# Nanobody side chains at the surface of benzoate–CoA ligase

An arginine on a strand of the target, bacterial benzoate–CoA ligase, stood out in the binding site: the starting nanobody met it with a salt bridge, backbone hydrogen bonds and a leucine. All structures and binding effects described here were computed, and none should be taken as an experimental finding.

Target sequence: MTGDRAVRDADNYYWFQGRNDDIIISSGYTIGPFEVEDALTHHQAVKEVAVVASPDEIRGTVVKAFIVLKDGFTASNELVRELQTFTKDRTAPYKYPRRIEFVATLPKTDSGKIRRVELRNQEFERKNK

Starting nanobody: QVKLEESGGGLVQAGGSLRLSCAASERIDDVLLDAWFRQAPGAEREFVAVIRWIGGNTYYADSVKGRFTISRDNAKVTVYLQMNNLKREDTAVYFCAVDSGDDIGSDPYGFNYWGQGTQVTVSS

The predicted pose of the binder on its target:
């Protein structure tokens, strides 16, 4: 199966379901990525965050956060769990990022806005492998 | 301490049917998904079927589509797996599982309650 099907399904599903390009559907719930991003930015370790849908066999997609850490914080499984719990407590059991990836930088437009579509497309290409 | 208990397993001839049940020892708050998994000897545990708490939509592994049906009662206390037209490759230990959004990091499928399993054996 080619990666074209995964990208088309994700793009078709996303476009059909959302008022914004980045709407996440997980376990039948509609989740706005900005609400999850806003919650995560309140955590002391988070410098920047982008939230996108990530393909999941059982749930359709799950919430995934790409996080740039502030200086003085080190990526670890313990920090992932802390961020997940923090977000769940501030939002809901179905909204927290089930997947977290720490990155050095986030892709941005010339005006400095995060390119979430690029991250989501990359994520769907990865998971289609 | 919530416990899930499966029942209804056993020996059945190929082409036959079984109905598995899963009951929780007490009500689980914030259920998102109820699911069935299975594990054949020497194999990894694999997904079989899932039912969403909200809306009741279902999804099945390709290997069981059209033969298995997941359902739950109106009180959502008991989850069932109706297995029809059973095949030898369906032989496995069957586990029920619940996702209440509380699994942080240890389960590859994201389910935080698991039963002990019930054996299903399909003879020729």
């Amino acid at each position: 199966m080619t990666g074209d099907r995964a990208v088309r399904d994700a793009d078709n599903y996303y476009w059909f379901q959302g008022r914004n390009d980045d709407i996440i559907i997980s376990s039948g719930y509609t989740i706005g990525p900005f609400e999850v991003e806003d919650a995560l930015t309140h955590h002391q370790a988070v410098k920047e965050v982008a939230v996108v849908a990530s393909p999941d066999e059982i749930r359709g997609t799950v919430v995934k956060a790409f996080i740039v850490l502030k200086d003085g914080f080190t990526a670890s499984n313990e920090l992932v769990r802390e961020l997940q719990t923090f977000t769940k407590d501030r939002t809901a059991p179905y909204k927290y990022p089930r997947r977290i990836e720490f990155v050095a930088t986030l892709p941005k437009t010339d005006s400095g806005k995060i390119r979430r579509v690029e991250l989501r497309n990359q994520e769907f290409e990865r998971k289609n492998k | 301490q919530v416990k899930l208990e499966e029942s209804g397993g056993g020996l059945v001839q190929a082409g036959g049917s079984l109905r598995l049940s899963c009951a929780a020892s007490e009500r689980i708050d914030d259920v998102l998904l109820d699911a069935w998994f299975r594990q054949a000897p020497g194999a990894e545990r694999e997904f079989v079927a899932v039912i969403r708490w909200i809306g009741g939509n279902t999804y099945y592994a390709d290997s069981v589509k059209g033969r298995f049906t997941i359902s739950r009662d109106n009180a959502k206390v008991t989850v069932y797996l109706q297995m029809n037209n059973l095949k030898r490759e369906d032989t496995a230990v069957y586990f029920c599982a619940v996702d209440s959004g509380d699994d942080i990091g240890s389960d590859p499928y994201g389910f935080n309650y698991w039963g002990q399993g019930t054996q299903v054996t399909v003879s020729s």

Residues are numbered sequentially along each chain, without an antibody scheme. The arginine, Arg59, and the target's Arg98 both paired with Asp99 of the binder's CDR3. Neighbouring target residue Ile58 lay against the binder's Phe37, Phe47, Val50 and Phe111. Each trial altered the template, meaning the best design so far, and was compared with it.

## Trial 1: I104D and G105L

Together, I104D and G105L in CDR3 were predicted to weaken binding. Ile104 had rested against the target's Arg81, Gln84 and Tyr96, whereas neither new residue held a steady contact, and the pose shifted. Lost nonpolar packing may have contributed. The template was kept.

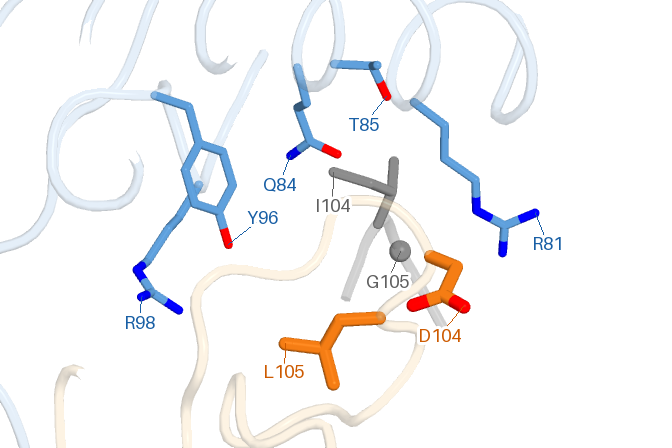
I104D and G105L near target Arg81, Gln84 and Tyr96, with old side chains gray, new ones orange and target residues blue. These views use one predicted model apiece and draw its polar contacts as dashes; a bond that most other predictions lack is treated as absent in the text.

## Trial 2: S100Q and G105W

Predicted binding weakened with the CDR3 changes S100Q and G105W. Gln100, like serine, only grazed the target's Pro93. Trp105 gained packing against target Arg81, but the binder's Asp103 lost its backbone hydrogen bond to Tyr96, suggesting a disturbed loop. Neither change was retained.

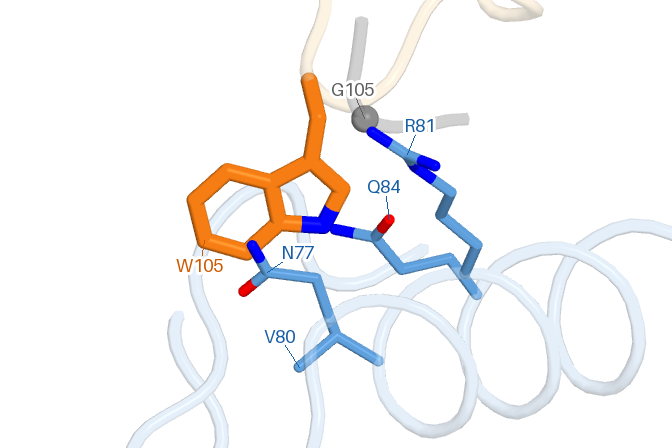
G105W beside target Arg81 and Gln84.

## Trial 3: V50S and D99M

V50S in CDR2 and D99M in CDR3 were predicted to weaken binding greatly, and no reliable pose emerged. Serine offers less nonpolar surface to the target's Ile58, and methionine cannot form salt bridges with its Arg59 and Arg98. Either loss could have been responsible, and both changes were discarded.

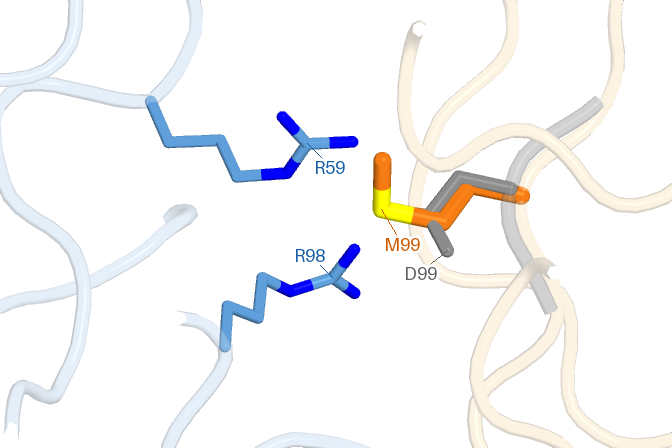
D99M, laid onto the template's pose, with target Arg59 and Arg98.

## Trial 4: G101Y and D102L

The CDR3 pair G101Y and D102L left predicted binding about the same. In a shifted pose, Tyr101 kept the backbone hydrogen bond to target Lys88 and added packing on Pro93, while Leu102 exchanged the Lys88 salt bridge for a backbone hydrogen bond. Gains and losses may have cancelled. The template stood.

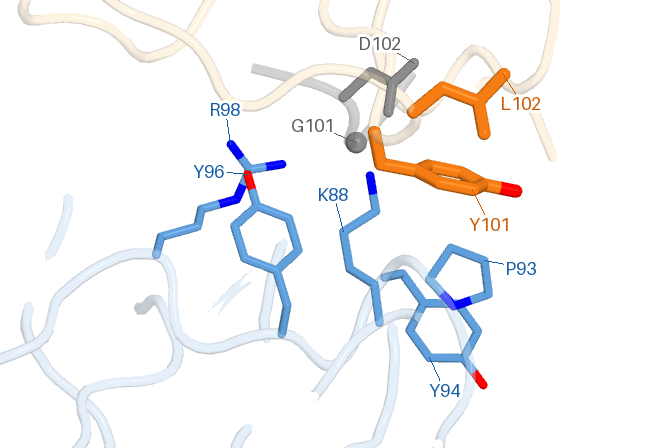
G101Y and D102L near target Lys88 and Pro93.

## Trial 5: S100T

S100T, in CDR3, was predicted to strengthen binding. The contacts did not explain this: threonine merely brushed the target's Pro93, as serine had, and the binder's Gly101 lost its hydrogen bond to Lys88. The branched side chain may have steadied the loop. This variant became the template.

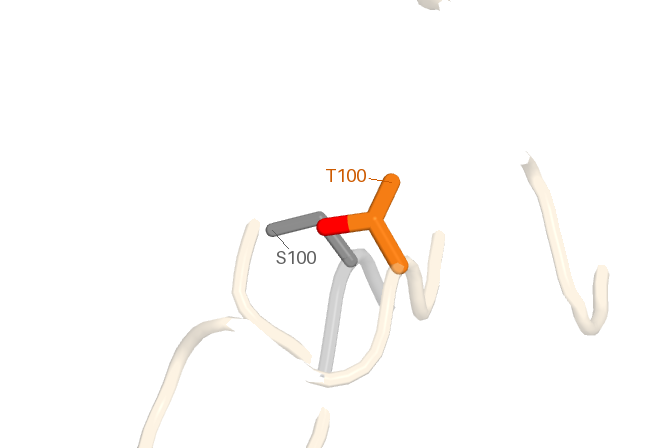
S100T, with no target residue close enough to be drawn.

## Trial 6: D99Y and G101R

Combining D99Y and G101R in CDR3 was predicted to weaken binding sharply, leaving no trustworthy pose. Tyrosine removed the charge that had paired with the target's Arg59 and Arg98, and arginine added a positive charge where glycine had skirted Lys88 and Arg98. Both plausibly suited this basic surface poorly, and neither was kept.

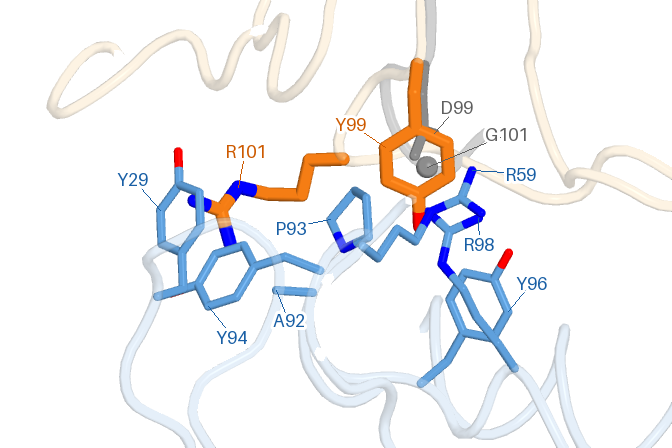
D99Y and G101R, laid onto the template's pose, near target Arg59, Pro93 and Arg98.

## Trial 7: I54K and Y59H

Two CDR2 changes, I54K and Y59H, together strengthened predicted binding. Lys54 lay against the target's Tyr29, as isoleucine had, and the binder's His59 preserved tyrosine's packing on target Trp15, Phe16 and Glu57. The unchanged contacts offered no explanation, and neither change could be credited alone. Both entered the template.

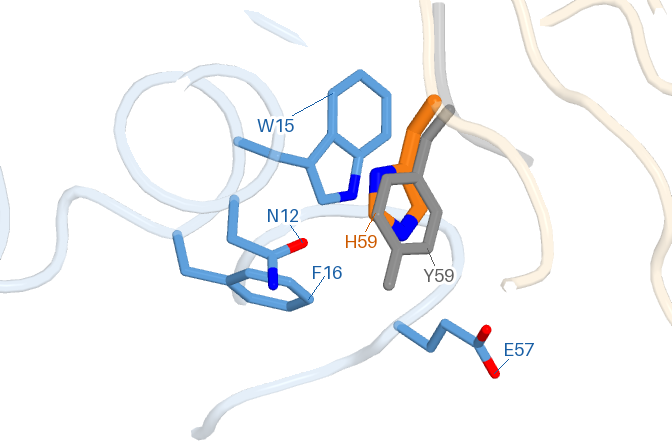
Y59H beside target Trp15, Phe16 and Glu57.

## Trial 8: I104T

I104T was predicted to weaken binding. In this template, Ile104 of CDR3 packed against the target's Arg81, Gln84, Lys88 and Tyr96, while threonine made only glancing contact with Arg81. Branching alone seemed insufficient without isoleucine's larger hydrocarbon surface, and the change was dropped.

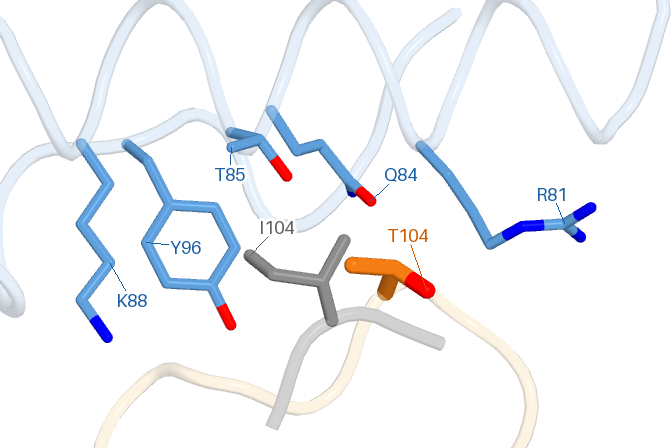
I104T among target Arg81, Gln84, Lys88 and Tyr96.

## Trial 9: I104S

With I104S, predicted binding was also weaker. Serine made no lasting target contact, although the binder's Gly101 regained its hydrogen bond to Lys88. Like aspartate and threonine, it was probably too short and polar to cover the helix and adjoining Tyr96 of the target. Ile104 stayed.

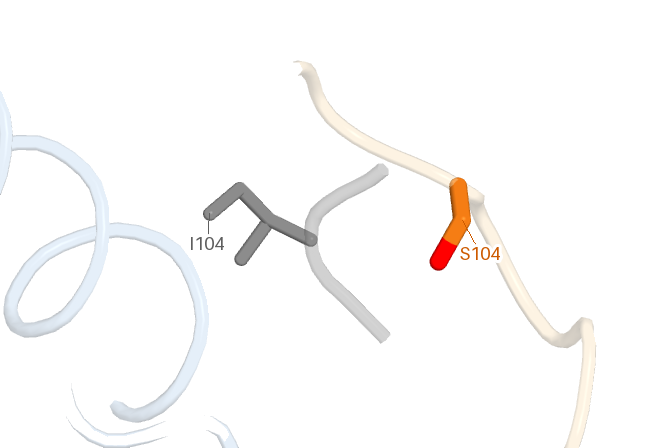
I104S, with the old binder laid onto the new pose and no target residue close enough to be drawn.

## Trial 10: D99R and I104K

D99R and I104K in CDR3 were predicted to weaken binding severely, and the complex could not be placed with confidence. In the template's pose, the binder's Arg99 would face target Arg59 and Arg98, and Lys104 would approach Arg81 and Lys88. Repulsion was a likely cause. The template was unchanged.

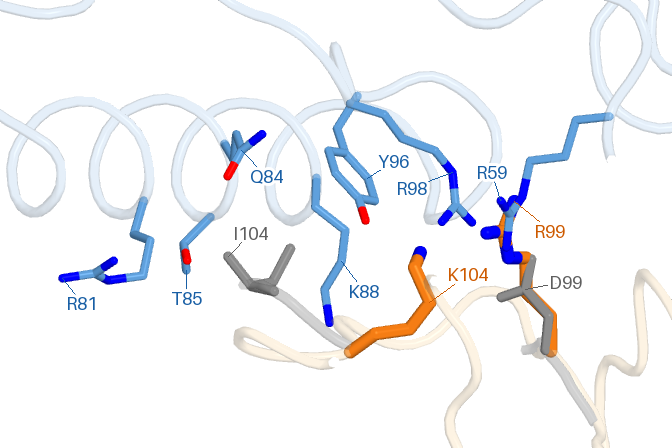
I104K and D99R, laid onto the template's pose, near target Arg59, Arg81, Lys88 and Arg98.

## Trial 11: R52N and F111N

Predicted binding weakened greatly with R52N in CDR2 and F111N in CDR3. The binder's Arg52 had packed on target Trp15, Ser27 and Gly28 and hydrogen-bonded to the Arg59 backbone; asparagine instead bonded to the Ser27 backbone and touched Tyr29. Asn111 gave up phenylalanine's packing on target Ile58, probably uncovering nonpolar surface. The two effects could not be separated, and the pair was rejected.

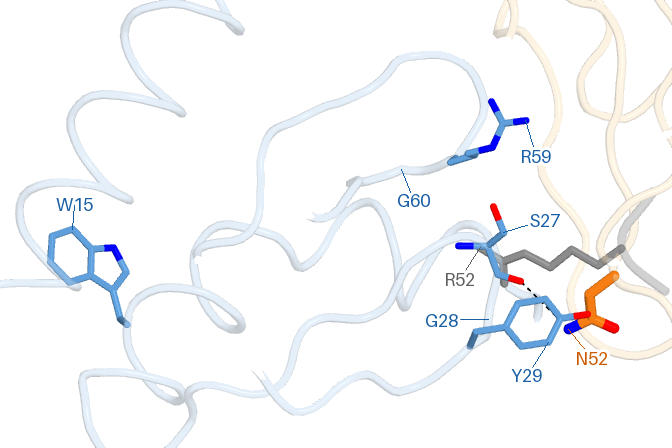
R52N near target Ser27, Gly28, Tyr29 and Arg59.

## Trial 12: G105Y

On its own, G105Y in CDR3 was predicted to weaken binding by a large margin. Tyrosine packed on the target's Arg81, which glycine had scarcely reached, but the binder's Leu32 and Lys54 lost their packing on Tyr29. As with leucine and tryptophan earlier, a side chain here may have restricted a loop shape that glycine allowed. Gly105 remained.

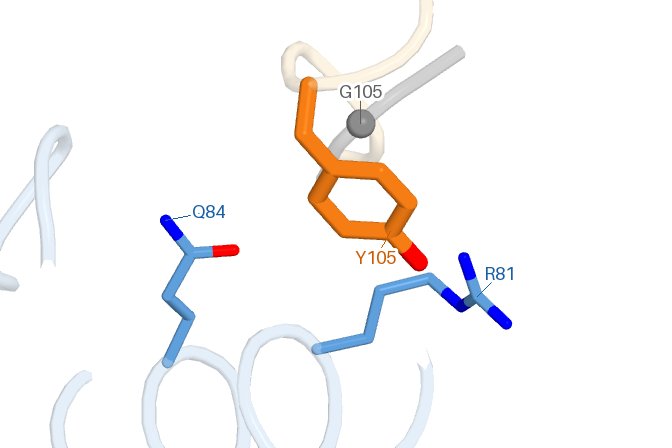
G105Y beside target Arg81 and Gln84.

## Trial 13: R52W and G101W

R52W in CDR2 and G101W in CDR3 weakened predicted binding. Trp52 covered target Ser27, Gly28, Arg59 and Gly60 and hydrogen-bonded to the Ile58 backbone. Trp101 packed on target Tyr29, Pro93 and Tyr94 and bonded through its backbone to Lys88. Some packing on Trp15 and Ser27 was lost, but the contacts gave no clear explanation. Both changes were set aside.

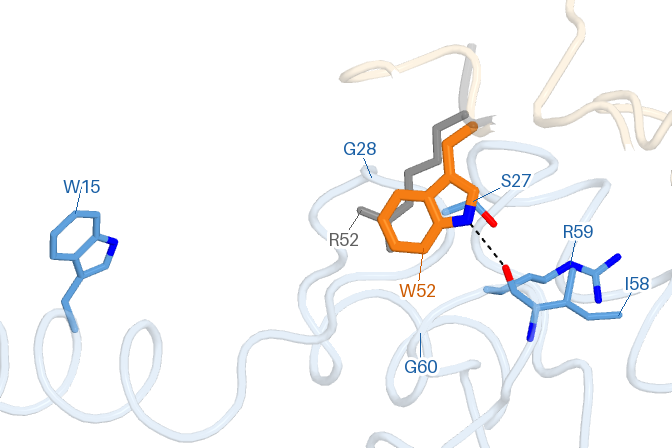
R52W near target Ser27, Gly28, Ile58, Arg59 and Gly60.

## Trial 14: D99E

D99E was predicted to weaken binding. Glutamate preserved the CDR3 salt bridges to target Arg59 and Arg98, yet CDR2 contacts rearranged, with Arg52 leaving the target's Trp15 and Ser27. The extra methylene may have nudged the binder out of register, implying that length mattered as well as charge. Asp99 was retained.

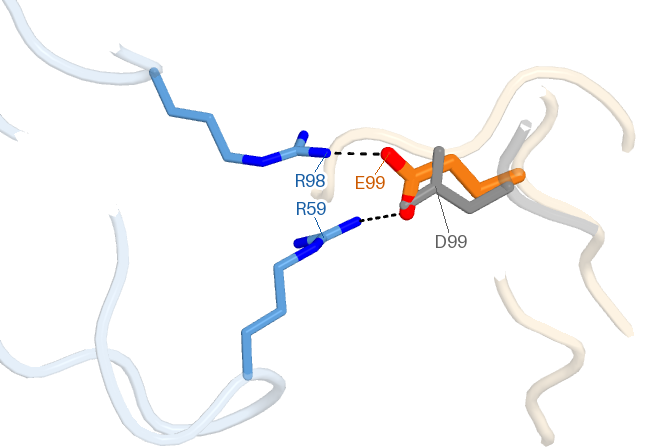
D99E facing target Arg59 and Arg98.

## Trial 15: L33I and G105N

Weaker binding was predicted for L33I in CDR1 combined with G105N in CDR3. Ile33 kept leucine's contact with target Arg59 but lost Ser27. Asn105 packed on target Arg81, while the binder's Arg52 lost Trp15 and Gly28. The result fitted a preference for Gly105, though L33I may have contributed. The template was kept.

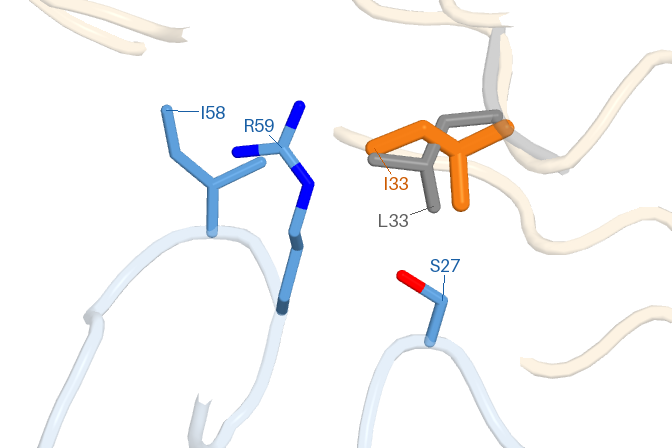
L33I near target Ser27, Ile58 and Arg59.

## Trial 16: R52Y

R52Y, in CDR2, was predicted to strengthen binding. Tyrosine lost arginine's contact with target Trp15, but packed on Ser27, Gly28 and Arg59 and hydrogen-bonded to the backbones of Ile58, Arg59 and Gly60, where arginine had bonded only to Arg59. A neutral ring tipped with a hydroxyl probably suited this exposed backbone beside a positive charge. The change was adopted.

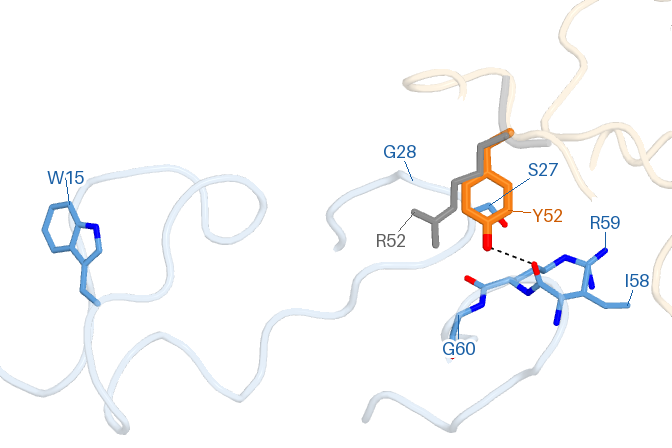
R52Y near target Ser27, Gly28, Ile58, Arg59 and Gly60.

## The final design and the site's preferences

The best design carried R52Y, I54K, Y59H and S100T. It had a confidently modelled interface and was predicted to bind far more strongly than the starting nanobody.

Final nanobody: QVKLEESGGGLVQAGGSLRLSCAASERIDDVLLDAWFRQAPGAEREFVAVIYWKGGNTHYADSVKGRFTISRDNAKVTVYLQMNNLKREDTAVYFCAVDTGDDIGSDPYGFNYWGQGTQVTVSS

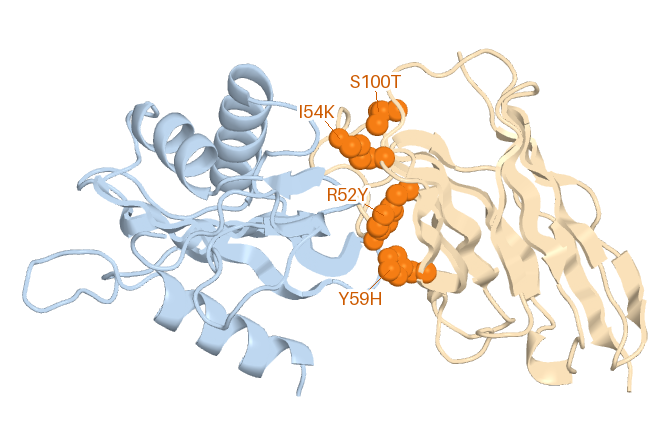
The final complex, with the target pale blue, the binder pale orange and side chains that differ from the start as orange spheres.

The predictions favored a short acidic side chain, Asp99, facing the target's Arg59 and Arg98, supported by backbone hydrogen bonds from the binder's Tyr109 and Gly110. They favored Tyr52 against the backbone of target residues 58–60, nonpolar Ile104 against the helix and Tyr96, and glycine at binder position 105. The binder's Phe37, Phe47, Val50 and Phe111 provided nonpolar cover for target Ile58, although none was tested alone. Thr100 and the Lys54–His59 pair helped for reasons the contacts left open.

The models argued against lengthening Asp99 or removing its charge, placing polar residues at binder position 104, and adding a side chain at 105. New positive charges facing the target's basic patch also appeared unfavorable, though they were tried only in combination. Added contacts alone did not ensure stronger predicted binding.